Shaping a nanobody against a Tistrella effector binding domain

A loop proline, with a valine beside it and a leucine nearby, was the landmark of this site on the bacterial transcription activator effector binding domain-containing protein from Tistrella.

Target sequence: MTDIATPPPGFSRCRSGGFAVTGLAAIVSNDDPDAIGALWGRWFAERPLEGRPCAEAATFAVYDRYQGDHSAPFRLTIGRVLVPGLAVPDGLIRIDLAAADFLVLQTAGPQPAALAAGWARIWQTLPDRAFRADFDRWPDAEPDRADIHVELRA

Starting nanobody: EVQLVESGGGVVQPGGSLRLSCAASGFTLSDYSMYWYRQAAGIERELIAAIDSDGDKYYVDSVKGRFTISRDNSENTMYLQMNSLRAEDTGLYYCARLEVDSDDDGFFYGYSISWGQGTLVTVSS

Predicted complex (target, then binder):
Amino acid sequence: MTDIATPPPGFSRCRSGGFAVTGLAAIVSNDDPDAIGALWGRWFAERPLEGRPCAEAATFAVYDRYQGDHSAPFRLTIGRVLVPGLAVPDGLIRIDLAAADFLVLQTAGPQPAALAAGWARIWQTLPDRAFRADFDRWPDAEPDRADIHVELRA
Amino acid sequence: EVQLVESGGGVVQPGGSLRLSCAASGFTLSDYSMYWYRQAAGIERELIAAIDSDGDKYYVDSVKGRFTISRDNSENTMYLQMNSLRAEDTGLYYCARLEVDSDDDGFFYGYSISWGQGTLVTVSS
């Protein structure tokens, strides 16, 4: 179990409060990057939450329902944190993320290469992860930045 | 202490109008995204209108064209003008402030909502 008080070099720790992400979801795997790209393509083309009030000025990519480690299928949800009380639009799902401890790795530079390098480092250096729910936070104001959040086992 | 106090509710006939007020204290209302919610009996609170710090407005389809959200920064007060009221508009109306919990490094900790006590609107059918 990774010690949250002494994070690995380049990581910070945080405790996230519970929140919900509403977005487009698909079952994908790292062995099929075209499926991941297709979901992102749908997100940008359909703009399914355009005009909806959001609680956070960021887009989230949530990884959950792992069927094993990072090499197995999982659910990817691309979405936003909506203001509570909005209905979930047809074709989207809402996922509730429980409060949890995370290691956070900021990535910056040309994307998606910077994010991919960050995840490759995580796969190599953090083999004992919770594999419950992880997410990337893409701030609206900083298009070259994405913050990887990896859930630690309790 | 953040406080939100709603007023202006009452009993009105279908087709009638009401203007709700939300007086804010403990913060500057125009610095935040502000919201009106309503709650019918046995149902969760639903968002009906929003105004952000830039003054941009949002309405759910069921009230669009009938309700107008606004604010008066000199009075630190938000309003909801409700026209063409229908029986299904009956409920408790709440104003709310949403605050995002994040730090300067961009870490997201979640959000919190401050609620008023509610003001009752009854539309007699």
């Amino acid at each position: 179990m990774t010690d949250i008080a002494t994070p690995p070099p380049g990581f910070s720790r945080c405790r996230s409060g519970g929140f919900a992400v509403t977005g487009l979801a698909a079952i994908v795997s790292n062995d099929d990057p075209d499926a991941i790209g297709a979901l992102w393509g749908r997100w940008f083309a359909e703009r399914p939450l355009e005009g909806r009030p959001c609680a956070e000025a960021a887009t989230f990519a949530v990884y959950d329902r792992y069927q094993g480690d990072h090499s197995a299928p999982f659910r990817l949800t691309i979405g936003r944190v909506l203001v509570p009380g909005l209905a979930v639009p047809d074709g989207l799902i809402r996922i509730d993320l429980a409060a949890a401890d995370f290691l956070v790795l900021q990535t910056a530079g040309p994307q998606p290469a910077a994010l991919a390098a960050g995840w490759a480092r995580i796969w190599q250096t953090l083999p004992d992860r919770a594999f419950r729910a992880d997410f990337d936070r893409w701030p609206d104001a900083e298009p070259d930045r994405a913050d990887i959040h990896v859930e630690l086992r309790a | 202490e953040v406080q939100l106090v709603e007023s202006g509710g009452g009993v009105v006939q279908p087709g009638g109008s009401l203007r709700l007020s939300c007086a804010a204290s403990g913060f500057t209302l125009s610095d935040y995204s502000m919201y009106w919610y309503r709650q019918a009996a046995g149902i969760e609170r639903e968002l009906i209108a929003a105004i952000d710090s830039d003054g941009d407005k949002y309405y759910v389809d069921s009230v669009k064209g009938r309700f107008t959200i606004s604010r008066d920064n000199s009075e630190n007060t938000m309003y909801l003008q409700m026209n063409s009221l229908r029986a299904e508009d009956t409920g408790l109306y709440y104003c709310a402030r949403l605050e995002v919990d994040s730090d300067d490094d961009g870490f997201f900790y979640g959000y919190s909502i401050s609620w008023g006590q509610g003001t009752l609107v009854t539309v007699s059918s």

All structures and binding changes here were predicted by computation, not observed. Numbering is sequential along each chain and follows no antibody scheme.

Initially, the binder's Tyr37, Tyr111 and Ile113 gathered around that proline, Pro84, while its Phe107 and Phe108 lay against the target's strands. Each trial started from the working design, the best one up to that point.

Trial 1. Predicted affinity after Tyr111 to Asn, in CDR3, stood below that of the starting design. The ring had rested on the target's Ala55, Val81 and Pro84, and the variant could not be placed reliably. A short polar amide was probably a poor cover for that nonpolar patch.

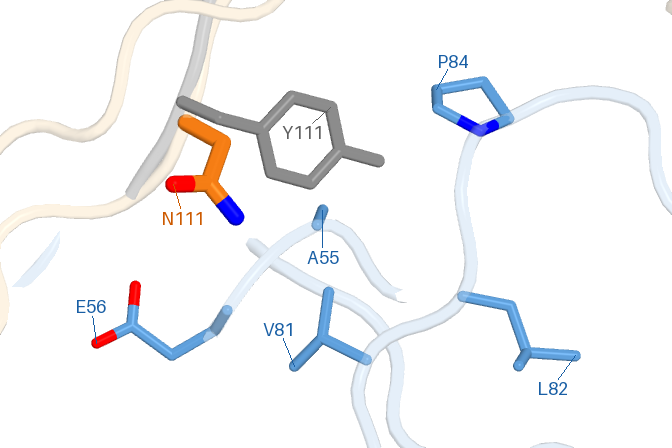
Binder Tyr111 (gray) to Asn (orange), with target Ala55, Val81 and Pro84 among the residues in blue. Dashes in these pictures mark polar contacts in a single prediction; the text counts only contacts that most of the models share.

Trial 2. Tyr58 to Leu, in CDR2, was computed to destabilize binding. Tyrosine had lain across the target's Arg52, Pro53 and Leu86. Leucine gave no trustworthy pose, so I can only infer that hydrophobicity alone did not replace a broad, flat ring.

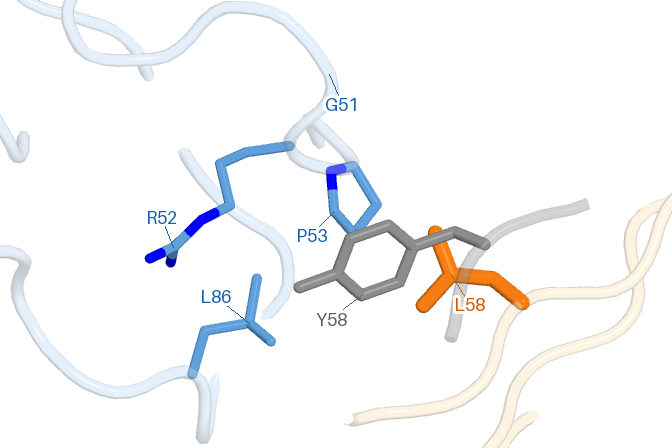
Tyr58 to Leu, with target Arg52, Pro53 and Leu86.

Trial 3. Relative to the working design, Ser102 to Tyr in CDR3 strengthened the modelled association. Serine had made no lasting contact, whereas tyrosine hydrogen-bonded to the target's Glu56, presumably because its hydroxyl could reach the carboxylate. The binder's Val100 also gained packing on Glu56, and its Phe107 on target Asp147. The edit was kept.

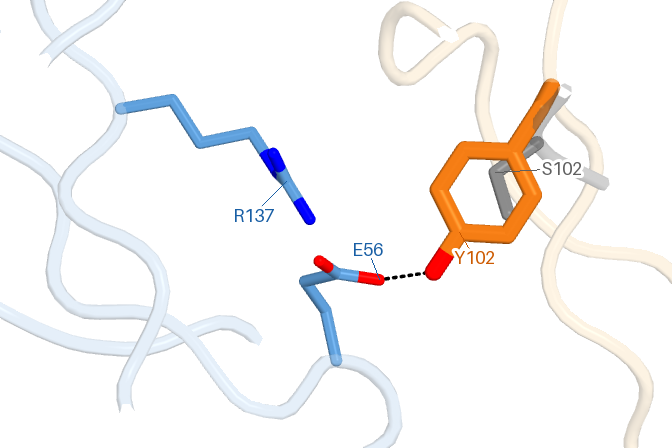
Ser102 to Tyr, with target Glu56 and Arg137.

Trial 4. Tyr111 to Phe was predicted to be strongly unfavorable. The tyrosine now touched target Phe19 as well as Ala55, Val81 and Pro84, and without its hydroxyl no dependable pose emerged. The contacts did not explain so large a loss, since they included no hydrogen bond from that group.

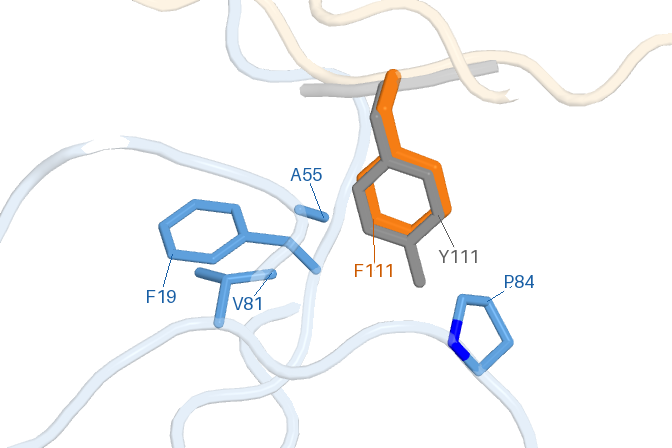
Tyr111 to Phe, with target Phe19, Ala55, Val81 and Pro84.

Trial 5. In this binder, Tyr111 to Asp sharply reduced expected binding. The variant's placement was uncertain, but it had traded a ring that covered nonpolar target residues for a small carboxylate, probably costly to strip of water there.

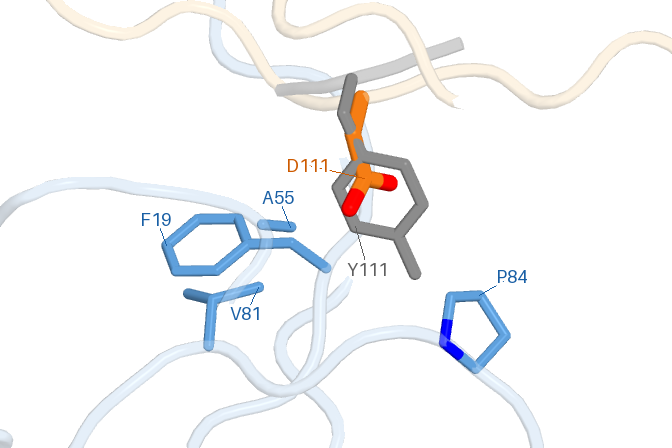
Tyr111 to Asp, with target Phe19, Ala55, Val81 and Pro84.

Trial 6. After Val100 to His, in CDR3, predicted affinity fell below that of the working design. Valine had leaned on the target's Glu56. The larger imidazole may have crowded the loop, though there was no reliable structure to check this against.

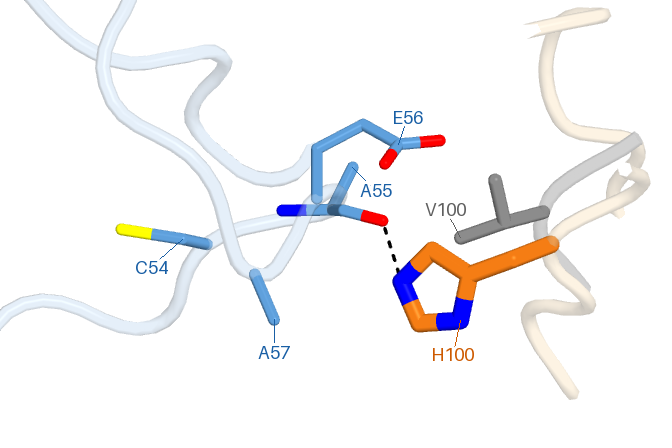
Val100 to His, with target Cys54 through Ala57.

Trial 7. Tyr35 to Arg, in CDR1, was modelled as severely destabilizing for the complex. Tyrosine had covered the target's Val83, and the arginine variant found no convincing pose. A flexible, charged side chain was likely a poor partner for valine's methyl groups.

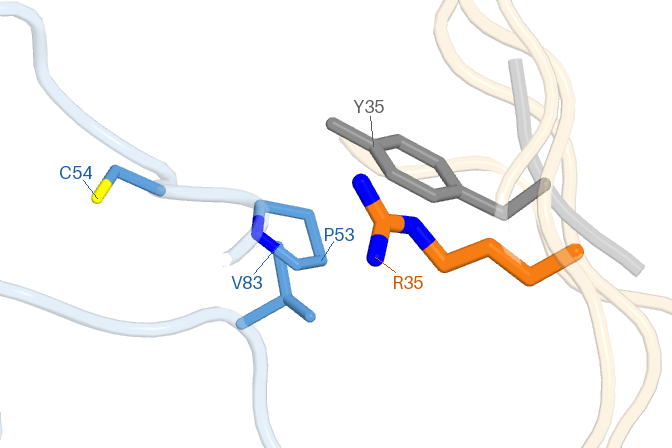
Tyr35 to Arg, with target Pro53, Cys54 and Val83.

Trial 8. Against the working design, Val100 to Pro strengthened the predicted association and was carried forward. Proline only grazed the target's Ala55 and Glu56, while binder Leu47 lost its packing on target Val83 and binder Tyr109 its backbone hydrogen bond to target Ser16. The contacts did not account for the gain; perhaps proline's restricted backbone held CDR3 in a useful shape.

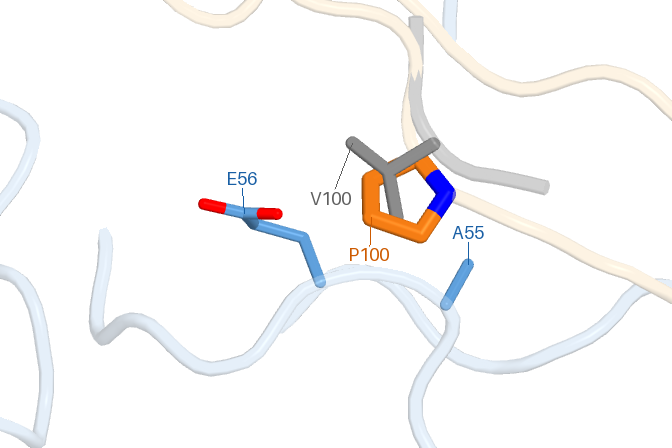
Val100 to Pro, with target Ala55 and Glu56.

Trial 9. Asp31 to Ser in CDR1, together with Tyr109 to Thr in CDR3, was computed to be highly favorable, and both were kept. Position 31 had no persistent contact before or after. Threonine gave up tyrosine's packing on target Ser16 but retained the main-chain hydrogen bond with Gly17. Nothing in these contacts explained the improvement, and neither edit could be credited alone.

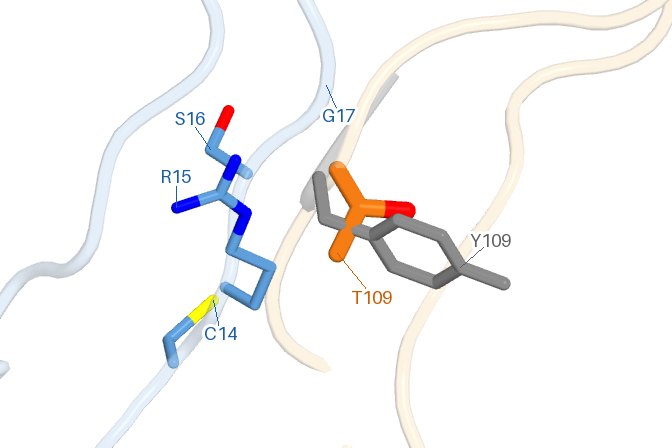
Tyr109 to Thr, with target Cys14 through Gly17.

Trial 10. Ile113 to Pro, in CDR3, greatly reduced this binder's modelled binding. Isoleucine had pressed against the target's Pro84, and proline kept no contact. Binder Phe107 also left target Ser12, and the backbone hydrogen bond from binder Thr109 to Gly17 gave way to one from Phe108 to target Ser16. Proline may have both removed packing and distorted the loop.

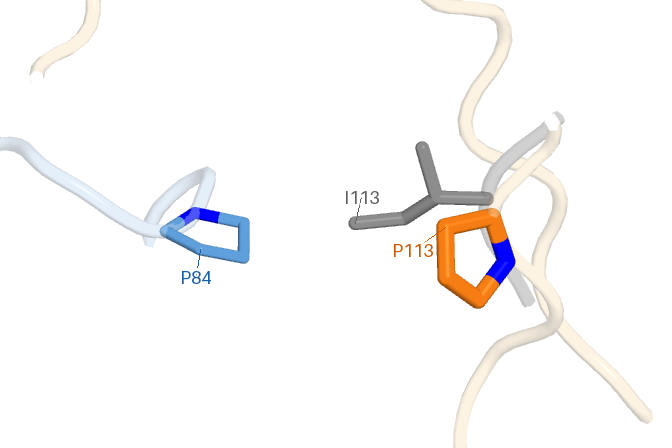
Ile113 to Pro, with target Pro84.

Trial 11. Expected affinity after Asp105 to Gly, in CDR3, stood about level with that of the working design, which was retained. Aspartate had merely brushed the target's Ser12 and Arg13, so there was apparently little to lose. The backbone hydrogen bonds switched as in trial 10, suggesting that the switch itself had not caused that loss.

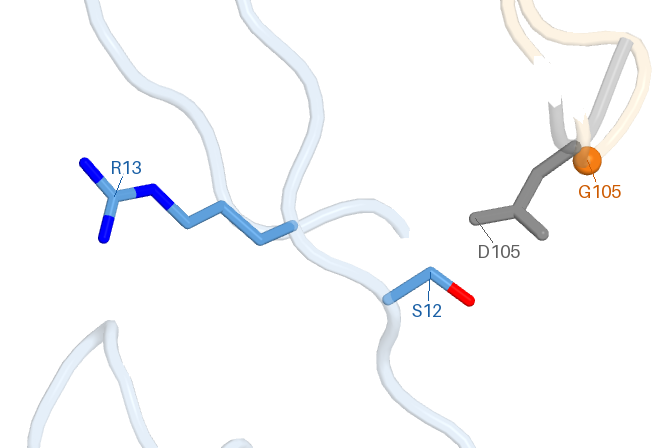
Asp105 to Gly, with target Ser12 and Arg13.

Trial 12. Tyr58 to Arg with Phe107 to Arg was predicted to destabilize binding. Arg58 exchanged the ring's packing for a hydrogen bond to the backbone of target Gly51. In CDR3, Arg107 hydrogen-bonded to the target's Ser12 and touched Cys14 and Val104, but lost Asp147. The new polar bonds seemingly did not repay the loss of the rings, though the cost could not be apportioned.

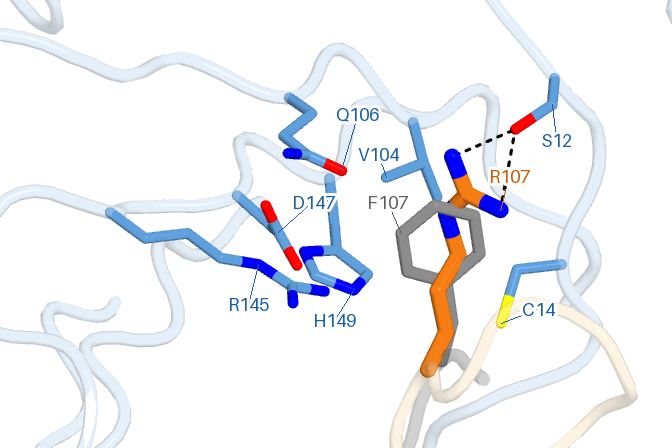
Phe107 to Arg, with target Ser12, Cys14, Val104 and Asp147.

Trial 13. Compared with the working design, Tyr58 to Met plus Tyr111 to Asp greatly weakened the computed association. On the target, Met58 held only Pro53 and Asp111 only Ala55, so both patches lost cover. Asp111 had been very damaging alone and might explain much of this result.

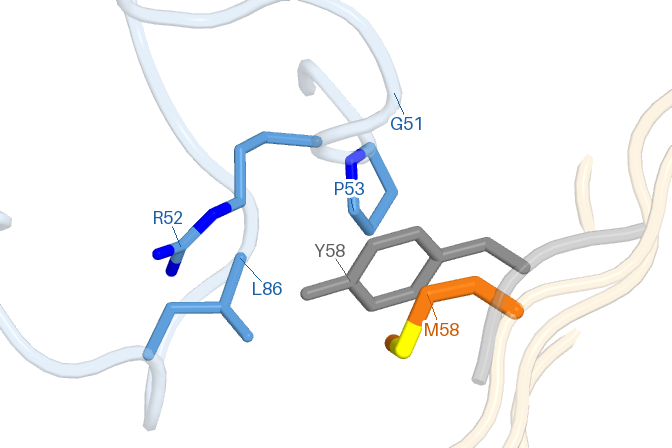
Tyr58 to Met, with target Arg52, Pro53 and Leu86.

Trial 14. Tyr58 to Glu came out unfavorable in the prediction. Glutamate could in principle have paired with the target's Arg52, but it made no stable contact, and binder Thr109 lost its bond to Gly17. That arginine seemed to serve better as a packing surface than as a charge partner.

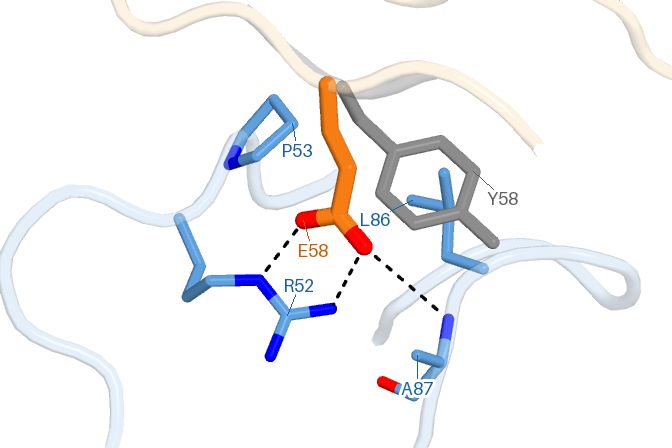
Tyr58 to Glu, with the old binder laid onto the new pose beside target Arg52, Pro53 and Leu86.

Trial 15. In this nanobody, Phe108 to Lys with Tyr111 to Met, both in CDR3, cut predicted binding heavily. Phenylalanine had nestled among the target's Phe19, Glu56, Phe60 and Arg137; lysine kept only Glu56, forming a salt bridge. Met111 retained just target Ala55, and the binder's Tyr37, Leu98 and Tyr102 each lost some packing. The ion pair apparently could not offset such widespread loosening.

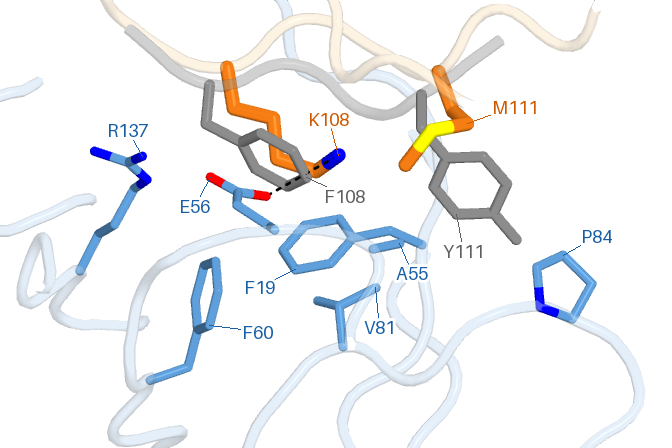
Phe108 to Lys and Tyr111 to Met, with target Phe19, Ala55, Glu56, Phe60 and Pro84.

Trial 16. Modelled affinity after Pro100 to Leu and Tyr102 to Arg stood far below that of the working design. Leucine packed against target Ala55. Arginine replaced tyrosine's hydrogen bond and packing at Glu56 with a salt bridge, but brought its positive charge close to the target's Arg137. Binder Tyr58 also lost contact with Arg52. Repulsion, a more flexible loop or both may have been responsible.

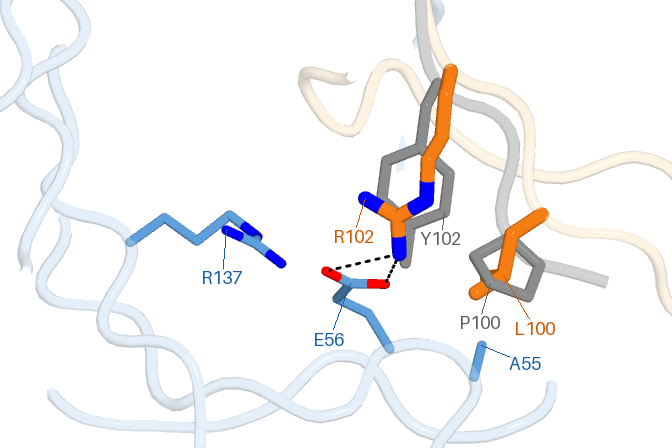
Pro100 to Leu and Tyr102 to Arg, with target Ala55, Glu56 and Arg137.

Trial 17. Phe108 to Leu with Tyr111 to Met was computed to be strongly destabilizing for binding. Both replacements were hydrophobic and kept most of their partners, but Leu108 no longer reached target Arg137, nor Met111 target Pro84. Aromatic size and shape probably mattered at one or both positions.

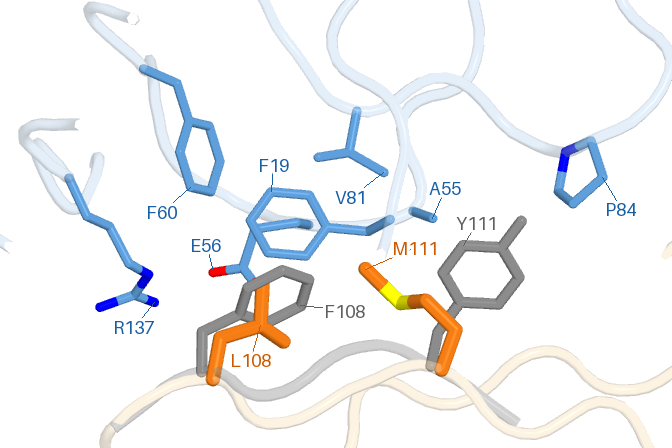
Phe108 to Leu and Tyr111 to Met, with target Phe19, Phe60, Val81, Pro84 and Arg137.

Trial 18. Relative to the working design, Asp101 to Glu in CDR3 left the predicted association essentially unaltered and was not adopted. Neither acid steadily engaged the target, so the extra methylene presumably mattered little. The backbone hydrogen bonds switched as in trial 11, again without evident cost.

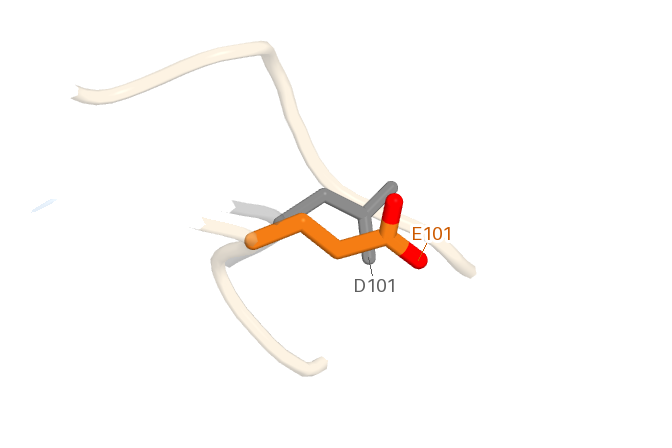
Asp101 to Glu, with no target residue close enough to draw.

The best design overall came from trial 9. It carried Asp31 to Ser, Val100 to Pro, Ser102 to Tyr and Tyr109 to Thr, and was predicted to bind far better than the start, with a confidently modelled interface.

Final sequence: EVQLVESGGGVVQPGGSLRLSCAASGFTLSSYSMYWYRQAAGIERELIAAIDSDGDKYYVDSVKGRFTISRDNSENTMYLQMNSLRAEDTGLYYCARLEPDYDDDGFFTGYSISWGQGTLVTVSS

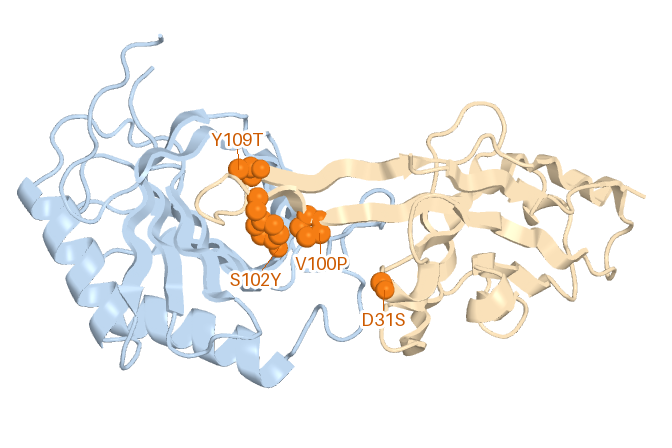
The final complex, with the target pale blue, the binder pale orange and the side chains changed from the start as orange spheres.

For this target, the predictions favored broad aromatic cover: binder Tyr111 on Ala55, Val81 and Pro84, binder Tyr58 on Arg52, Pro53 and Leu86, and binder Tyr35 on Val83. Even phenylalanine did not substitute at 111. The binder's Ile113 added nonpolar packing on Pro84, and its Phe107 and Phe108 looked worth keeping, although they were changed only in paired edits.

Around that core, the predictions preferred a binder with tyrosine at 102 to reach target Glu56, proline at 100, and Ser31 and Thr109 as a pair, while 101 and 105 tolerated the edits tried. They argued against proline at 113 and against trading interface rings for aliphatic or charged side chains, even where a salt bridge formed.